# Swapping residues in an antibody Fv against a UPF0033 domain-containing protein

The target is a UPF0033 domain-containing protein: MKIDKKIDIRGEVCPYTFVKSKLAIEEINPGEVLEVVVDHLPAVENVPRSLENEGHEILEVSKISDEGWKIVVRKKE

The starting Fv, with its heavy and light chains each numbered sequentially: VH: QVQLVQSGAEVKKPGASVKVSCKASGYLFSWYGTHWVRQAPGQGLEWMGYIIPHKGEIKYNEKFKGKATMTSDTSASTAYMELSSLRSDDTAVYYCARTLLVTTYLLAYWGQGTTVTVSS VL: DIVMTQSPSTLSASVGDRVTITCKASQSIDDYLAWYQQKPGKAPKLLISDATTLQSGVPSRFSGSGSGTEFTLTISSLQPDDFATYFCQQYYTDSVTFGQGTKLEIK

Predicted starting complex, target first:
Amino acid sequence: MKIDKKIDIRGEVCPYTFVKSKLAIEEINPGEVLEVVVDHLPAVENVPRSLENEGHEILEVSKISDEGWKIVVRKKE
Amino acid sequence: QVQLVQSGAEVKKPGASVKVSCKASGYLFSWYGTHWVRQAPGQGLEWMGYIIPHKGEIKYNEKFKGKATMTSDTSASTAYMELSSLRSDDTAVYYCARTLLVTTYLLAYWGQGTTVTVSS
Amino acid sequence: DIVMTQSPSTLSASVGDRVTITCKASQSIDDYLAWYQQKPGKAPKLLISDATTLQSGVPSRFSGSGSGTEFTLTISSLQPDDFATYFCQQYYTDSVTFGQGTKLEIK
Repeated sequence: MKIDKKIDIRGEVCPYTFVKSKLAIEEINPGEVLEVVVDHLPAVENVPRSLENEGHEILEVSKISDEGWKIVVRKKE
Repeated sequence: QVQLVQSGAEVKKPGASVKVSCKASGYLFSWYGTHWVRQAPGQGLEWMGYIIPHKGEIKYNEKFKGKATMTSDTSASTAYMELSSLRSDDTAVYYCARTLLVTTYLLAYWGQGTTVTVSS
Repeated sequence: DIVMTQSPSTLSASVGDRVTITCKASQSIDDYLAWYQQKPGKAPKLLISDATTLQSGVPSRFSGSGSGTEFTLTISSLQPDDFATYFCQQYYTDSVTFGQGTKLEIK
């Protein structure tokens, strides 16, 4: 899957994890794909839900090897 | 590492019920569809349905409506499938499978299977 | 439901042979087709997604082709590890269906 933008926000906590994810998705075009890397467990649940509530399409929420979680989202058209 | 670990083999008599479990790890369980697929001895793969916990969405293959009941426990990252009123032709291996992506119906990751044997 | 029909049902071949398995859909499914390999006592293993995309760790002798209603899985030079049952699956709709399977046996 093609990733159009990636941000690594490990070390951040809510609400900054969502704020930074929202700013990043605003920098890409409709239909493009953002990957967000987080290590804050509440963010793993909250960021995908908040992005979906804004109309974006969540493609993946999975644990990466030893370093946290990735959230992959497609910006709404 | 996406992993699906199913409960052990079951031997049942006709008329009984069975509940098969599928414990997920390596991903946010509630966001993905968990599908159930059966395979009778020497036969092909037969799709039974799916559950997507965060949407509250369940879909059954019409063939298995009334036979199968799919549920989940998000806090345990576990999907369940209960088969009721077992008959000998319910003897099969039952697989759980996770989709490749949240939004697709492609079954990329499979549990090891649970053999259910129904004999008189 | 979208009916998936595989042919042949059984294929006998020797190590080194080129083999082709066909899957037909009862309506267009674009490229929403997967191929699986299944060995006795094991779960299906995903080989190919999107009709042609080889999955990581799958040998390059496997290839997929087709779109619309006709699809093929090709093994260019059969190896001993390739004797198994192969299934196609459509995921064009949320009502998933599989082909009936093709058993690839040693001649």

Nothing here is measured in a lab: the structures are computed, and each effect is judged from the predicted interface.

## 1. Heavy V102A

Swapping heavy V102 in CDR-H3 for alanine is disfavored by the calculation. The valine rests against target strand residues I58 and L59, and its backbone hydrogen bonds to that of L59. With alanine, the Fv has no reliable placement on the target. Alanine could make the same backbone bond, so the likely cost is lost hydrophobic packing. The starting design remains the template, meaning the best design so far and the basis for the next step.

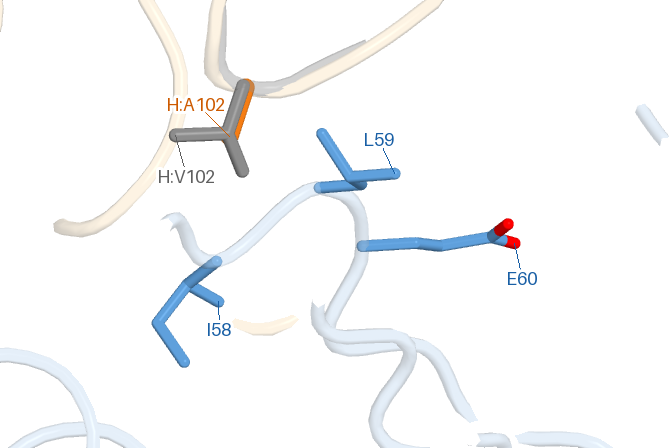
Heavy V102A beside target I58, L59 and E60, with the old side chain in gray, the new one in orange and target residues in blue. Throughout, dashed lines are the polar contacts of just the one model drawn; the text goes by what most predictions agree on, which may be fewer bonds.

## 2. Heavy Y27N

Heavy Y27N, in CDR-H1, is predicted to be very harmful. The tyrosine lies against target S62, while the asparagine variant is placed too uncertainly to assign contacts. A small polar amide probably cannot replace the broad surface of a ring, which may also help shape the loop. The template keeps its tyrosine.

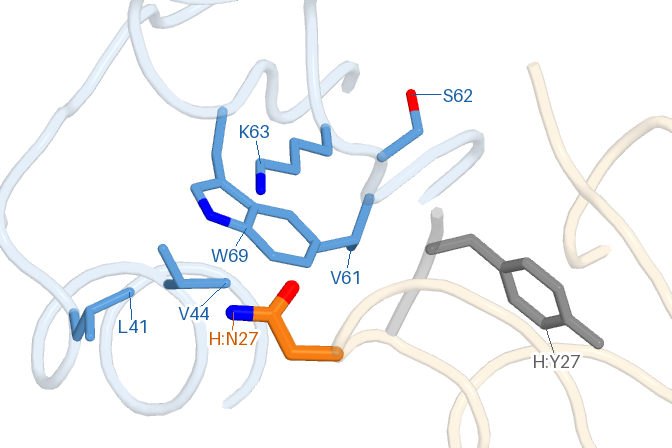
Heavy Y27N, laid onto the template's pose, near target V61, S62, K63 and W69.

## 3. Heavy V102M

The calculation disfavors heavy V102M. No dependable complex emerges to show whether methionine keeps valine's contacts with target I58 and L59. Since methionine is also hydrophobic, shape seems to matter: it is long and flexible, and like alanine it lacks the beta branch that suits an extended, strand-like backbone. The swap is dropped.

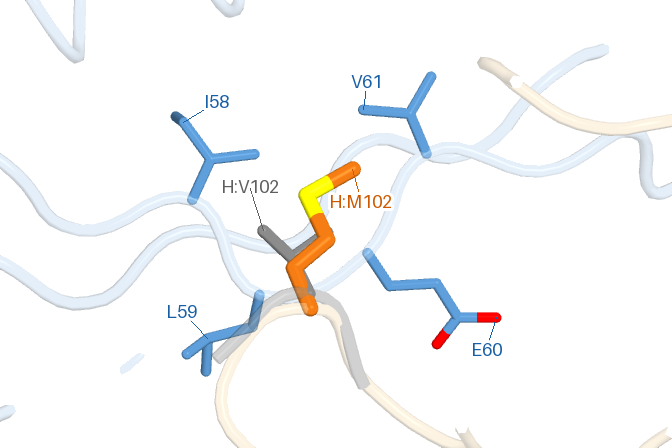
Heavy V102M next to target I58, L59, E60 and V61.

## 4. Heavy W31P

Putting proline into CDR-H1 with heavy W31P is strongly disfavored. The tryptophan covers target helix residues P48, R49 and E52 and reaches I58 on the strand. The proline variant has no trustworthy pose. Proline both removes the aromatic surface and constrains the backbone, and either could be responsible. The template is unchanged.

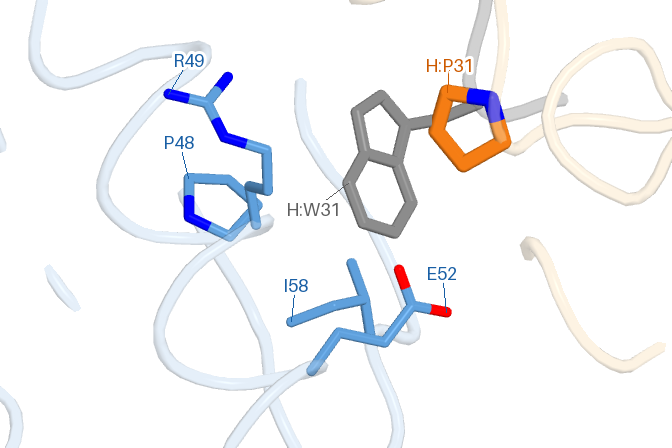
Heavy W31P with target P48, R49, E52 and I58.

## 5. Heavy V102I

Heavy V102I is predicted to be very helpful. Isoleucine keeps the packing against target I58 and L59 and the backbone bond to L59, and it also reaches target E60. Elsewhere, heavy H54 in CDR-H2 loses its hydrogen bond to target E52.

Taken with alanine and methionine, this suggests that the site rewards extra nonpolar bulk as long as the beta branch stays. The I102 variant becomes the template.

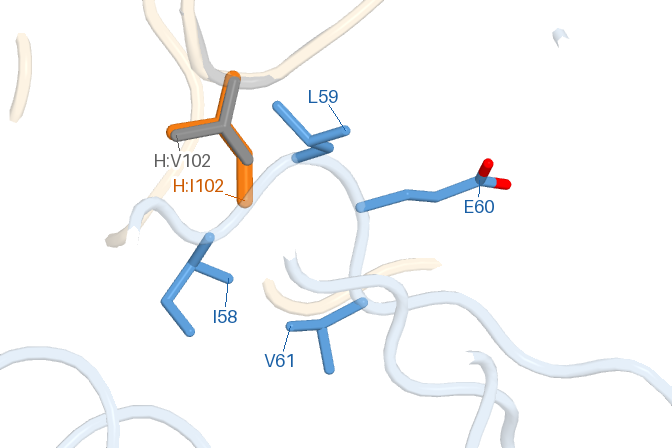
Heavy V102I alongside target I58, L59, E60 and V61.

## 6. Heavy Y27L

The swap heavy Y27L is heavily disfavored by the calculation. Where tyrosine sits against target S62, leucine leaves the position of the Fv in doubt. Both a polar and an aliphatic replacement now fare badly, which points to a need for a flat aromatic ring. Leucine is not carried forward.

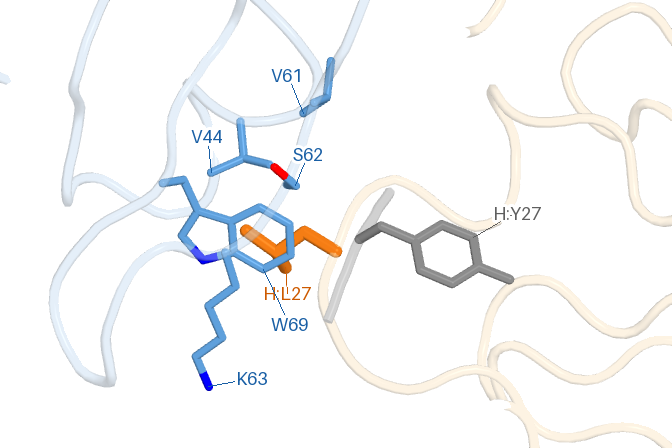
Heavy Y27L, superimposed on the template's pose, with target V61, S62, K63 and W69.

## 7. Heavy G26T and L28M

Together, heavy G26T and L28M in CDR-H1 are predicted to be very harmful. In the template, heavy G26 makes a backbone hydrogen bond with target K63, and heavy L28 makes one with target V61 while nestling against V44, E45 and V61. Methionine keeps that packing, but both backbone bonds disappear, and threonine finds no stable contact.

Other residues shift too. Heavy Y27 moves from target S62 to W69, heavy L101 takes over from heavy Y32 against target E60, and heavy H54 regains its bond to target E52. The loop seems to slip off the target strand, though neither swap can be blamed alone. Both are discarded.

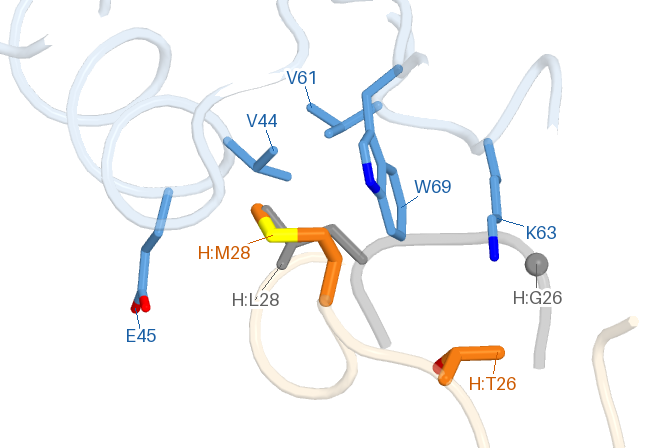
Heavy G26T and L28M with target V44, E45, V61, K63 and W69.

## 8. Heavy G26Q

Heavy G26Q is predicted to be harmless, leaving the design about level with the template. Glutamine preserves the backbone bond to target K63 and adds packing against that residue, to no clear benefit. Glycine therefore appears dispensable, although this does not show that a branched threonine would fit. The template retains G26.

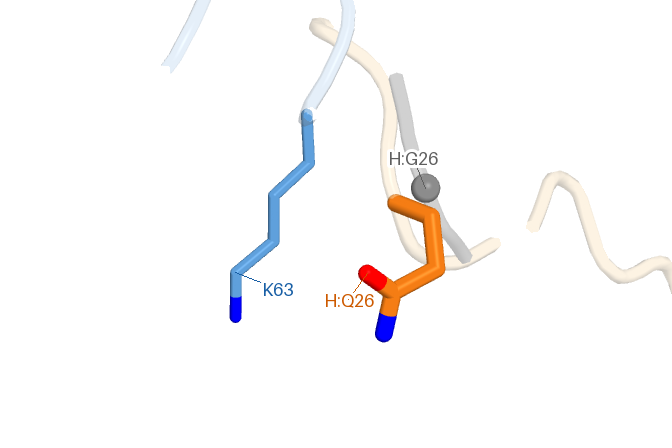
Heavy G26Q beside target K63.

## 9. Heavy Y27F and Y32F

The calculation favors the pair heavy Y27F and Y32F, each of which removes a hydroxyl from CDR-H1. The rings keep their partners, heavy F27 against target S62 and heavy F32 against target E60. The hydrogen bond from heavy Y32 to the target V61 backbone is lost, while heavy R98 in CDR-H3 gains a salt bridge with target E60.

Removing the hydroxyl at heavy 32 may let those opposite charges meet, but this step cannot separate the two swaps. Both enter the template.

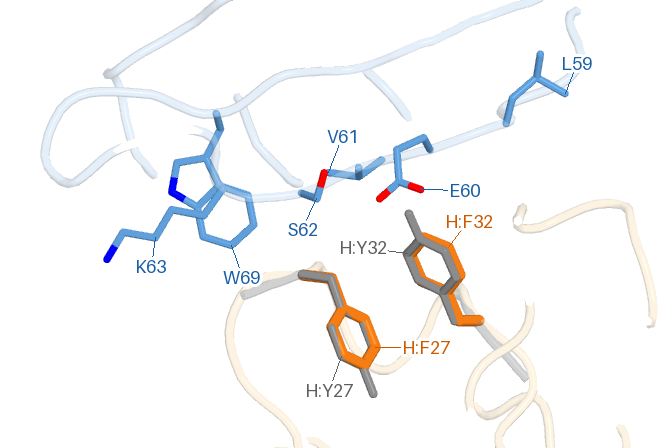
Heavy Y27F and Y32F along target L59, E60, V61, S62 and K63.

## 10. Heavy F27Y

Restoring the hydroxyl with heavy F27Y is neutral in the calculation. Either ring lies against target S62, consistent with the ring being the useful part. This variant also isolates heavy Y32F, making it the likely source of the previous gain. The template stays with F27.

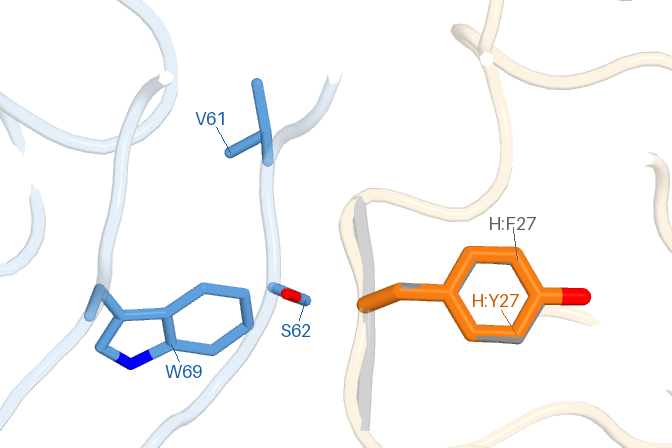
Heavy F27Y near target V61, S62 and W69.

## 11. Heavy L28N and T103H

Combining heavy L28N in CDR-H1 with heavy T103H in CDR-H3 is strongly disfavored. Beforehand, the leucine touches target V44, E45 and V61, and the threonine touches target E57 and L59. Afterward, there is no convincing placement to inspect. Making one contact polar or making the other bulkier could each hurt, and their shares are unknown. Neither swap is kept.

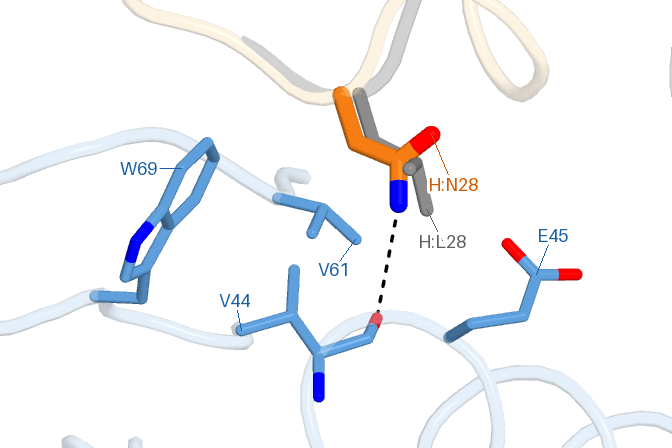
Heavy L28N with target V44, E45, V61 and W69.

## 12. Heavy W31S

Heavy W31S is predicted to be very harmful. Serine is far too small to span target P48, R49, E52 and I58 as tryptophan does, and the variant cannot be placed with confidence. Because serine lacks proline's backbone restrictions, the missing side-chain surface is the simplest explanation for both results. The template keeps W31.

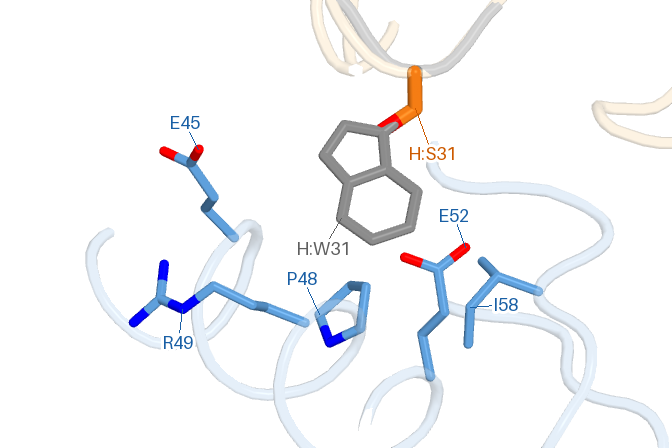
Heavy W31S, overlaid on the template's pose, near target P48, R49, E52 and I58.

## 13. Heavy W31F

Heavy W31F is favored by the calculation. Phenylalanine still covers target P48, R49 and I58 but gives up the contact with E52, which once more hydrogen bonds to heavy H54. The smaller ring plausibly supplies enough flat surface while leaving the glutamate free for a polar partner. This variant becomes the template.

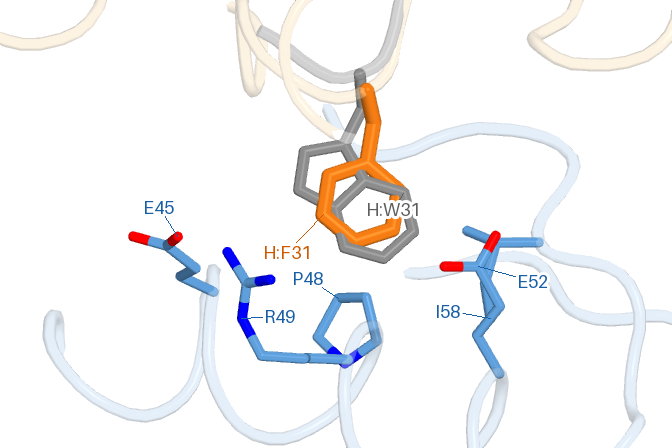
Heavy W31F among target E45, P48, R49, E52 and I58.

## 14. Heavy L28N

On its own, heavy L28N is predicted to be very harmful. In this template, leucine packs against target E45 and V61. Asparagine keeps the packing and backbone bond with V61, and it forms hydrogen bonds to target E45 and the V44 backbone. However, the packing against E45 goes, and heavy T103 loses touch with target E57.

The new bonds probably fail to repay the cost of pulling an amide out of water and giving up nonpolar surface. This swap could be enough to explain step 11, leaving the effect of heavy T103H unknown. Leucine stays.

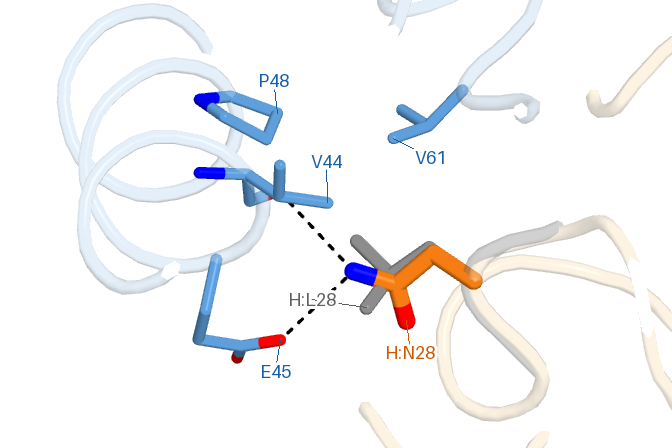
Heavy L28N next to target V44, E45, P48 and V61.

## 15. Heavy F31L

The calculation disfavors heavy F31L. Leucine leaves the patch formed by target P48, R49 and I58 and touches target V61 instead, while heavy H54 loses its bond to target E52. A branched aliphatic group seems unable to bridge helix and strand as a ring does. The template keeps F31.

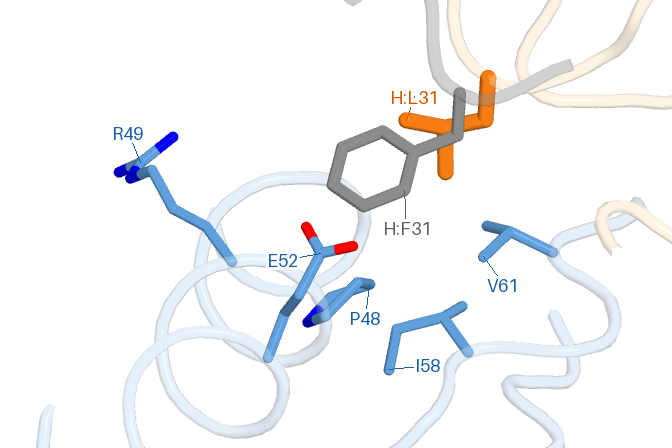
Heavy F31L with target P48, R49, E52, I58 and V61.

## The resulting design and what the target wants

The best design overall carries heavy Y27F, W31F, Y32F and V102I: VH: QVQLVQSGAEVKKPGASVKVSCKASGFLFSFFGTHWVRQAPGQGLEWMGYIIPHKGEIKYNEKFKGKATMTSDTSASTAYMELSSLRSDDTAVYYCARTLLITTYLLAYWGQGTTVTVSS VL: DIVMTQSPSTLSASVGDRVTITCKASQSIDDYLAWYQQKPGKAPKLLISDATTLQSGVPSRFSGSGSGTEFTLTISSLQPDDFATYFCQQYYTDSVTFGQGTKLEIK

The calculation strongly favors it over the start, and its interface is predicted with confidence.

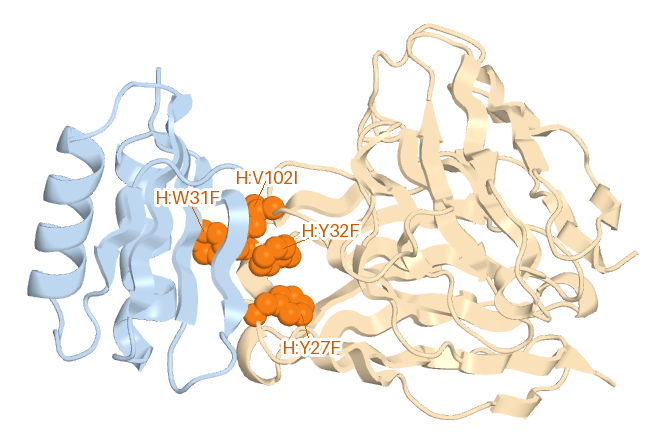
The whole final complex, with the target in pale blue, the Fv in pale orange and the side chains that differ from the start as orange spheres.

All the modelled contacts come from the heavy chain. The predictions favor a binder that pairs with the target's strand through backbone hydrogen bonds, from heavy 26, 28 and 102 to target K63, V61 and L59 respectively. Heavy 26 accepts glycine or glutamine, heavy 28 does best with leucine, and heavy 102 prefers a beta-branched hydrophobic residue, especially isoleucine.

Around those bonds, the predictions favor aromatic rings: phenylalanine or tyrosine at heavy 27 against target S62, phenylalanine at heavy 31 between the target's helix and strand, and phenylalanine at heavy 32 beside the salt bridge from heavy R98 to target E60. Heavy H54, L101 and T103 add further contacts, though none is tested alone.

They disfavor nonaromatic replacements at heavy 27 and 31, alanine or methionine at heavy 102, and changes that break the backbone pairing. They also disfavor trading the nonpolar packing of heavy L28 for a polar side chain, even one that makes new hydrogen bonds.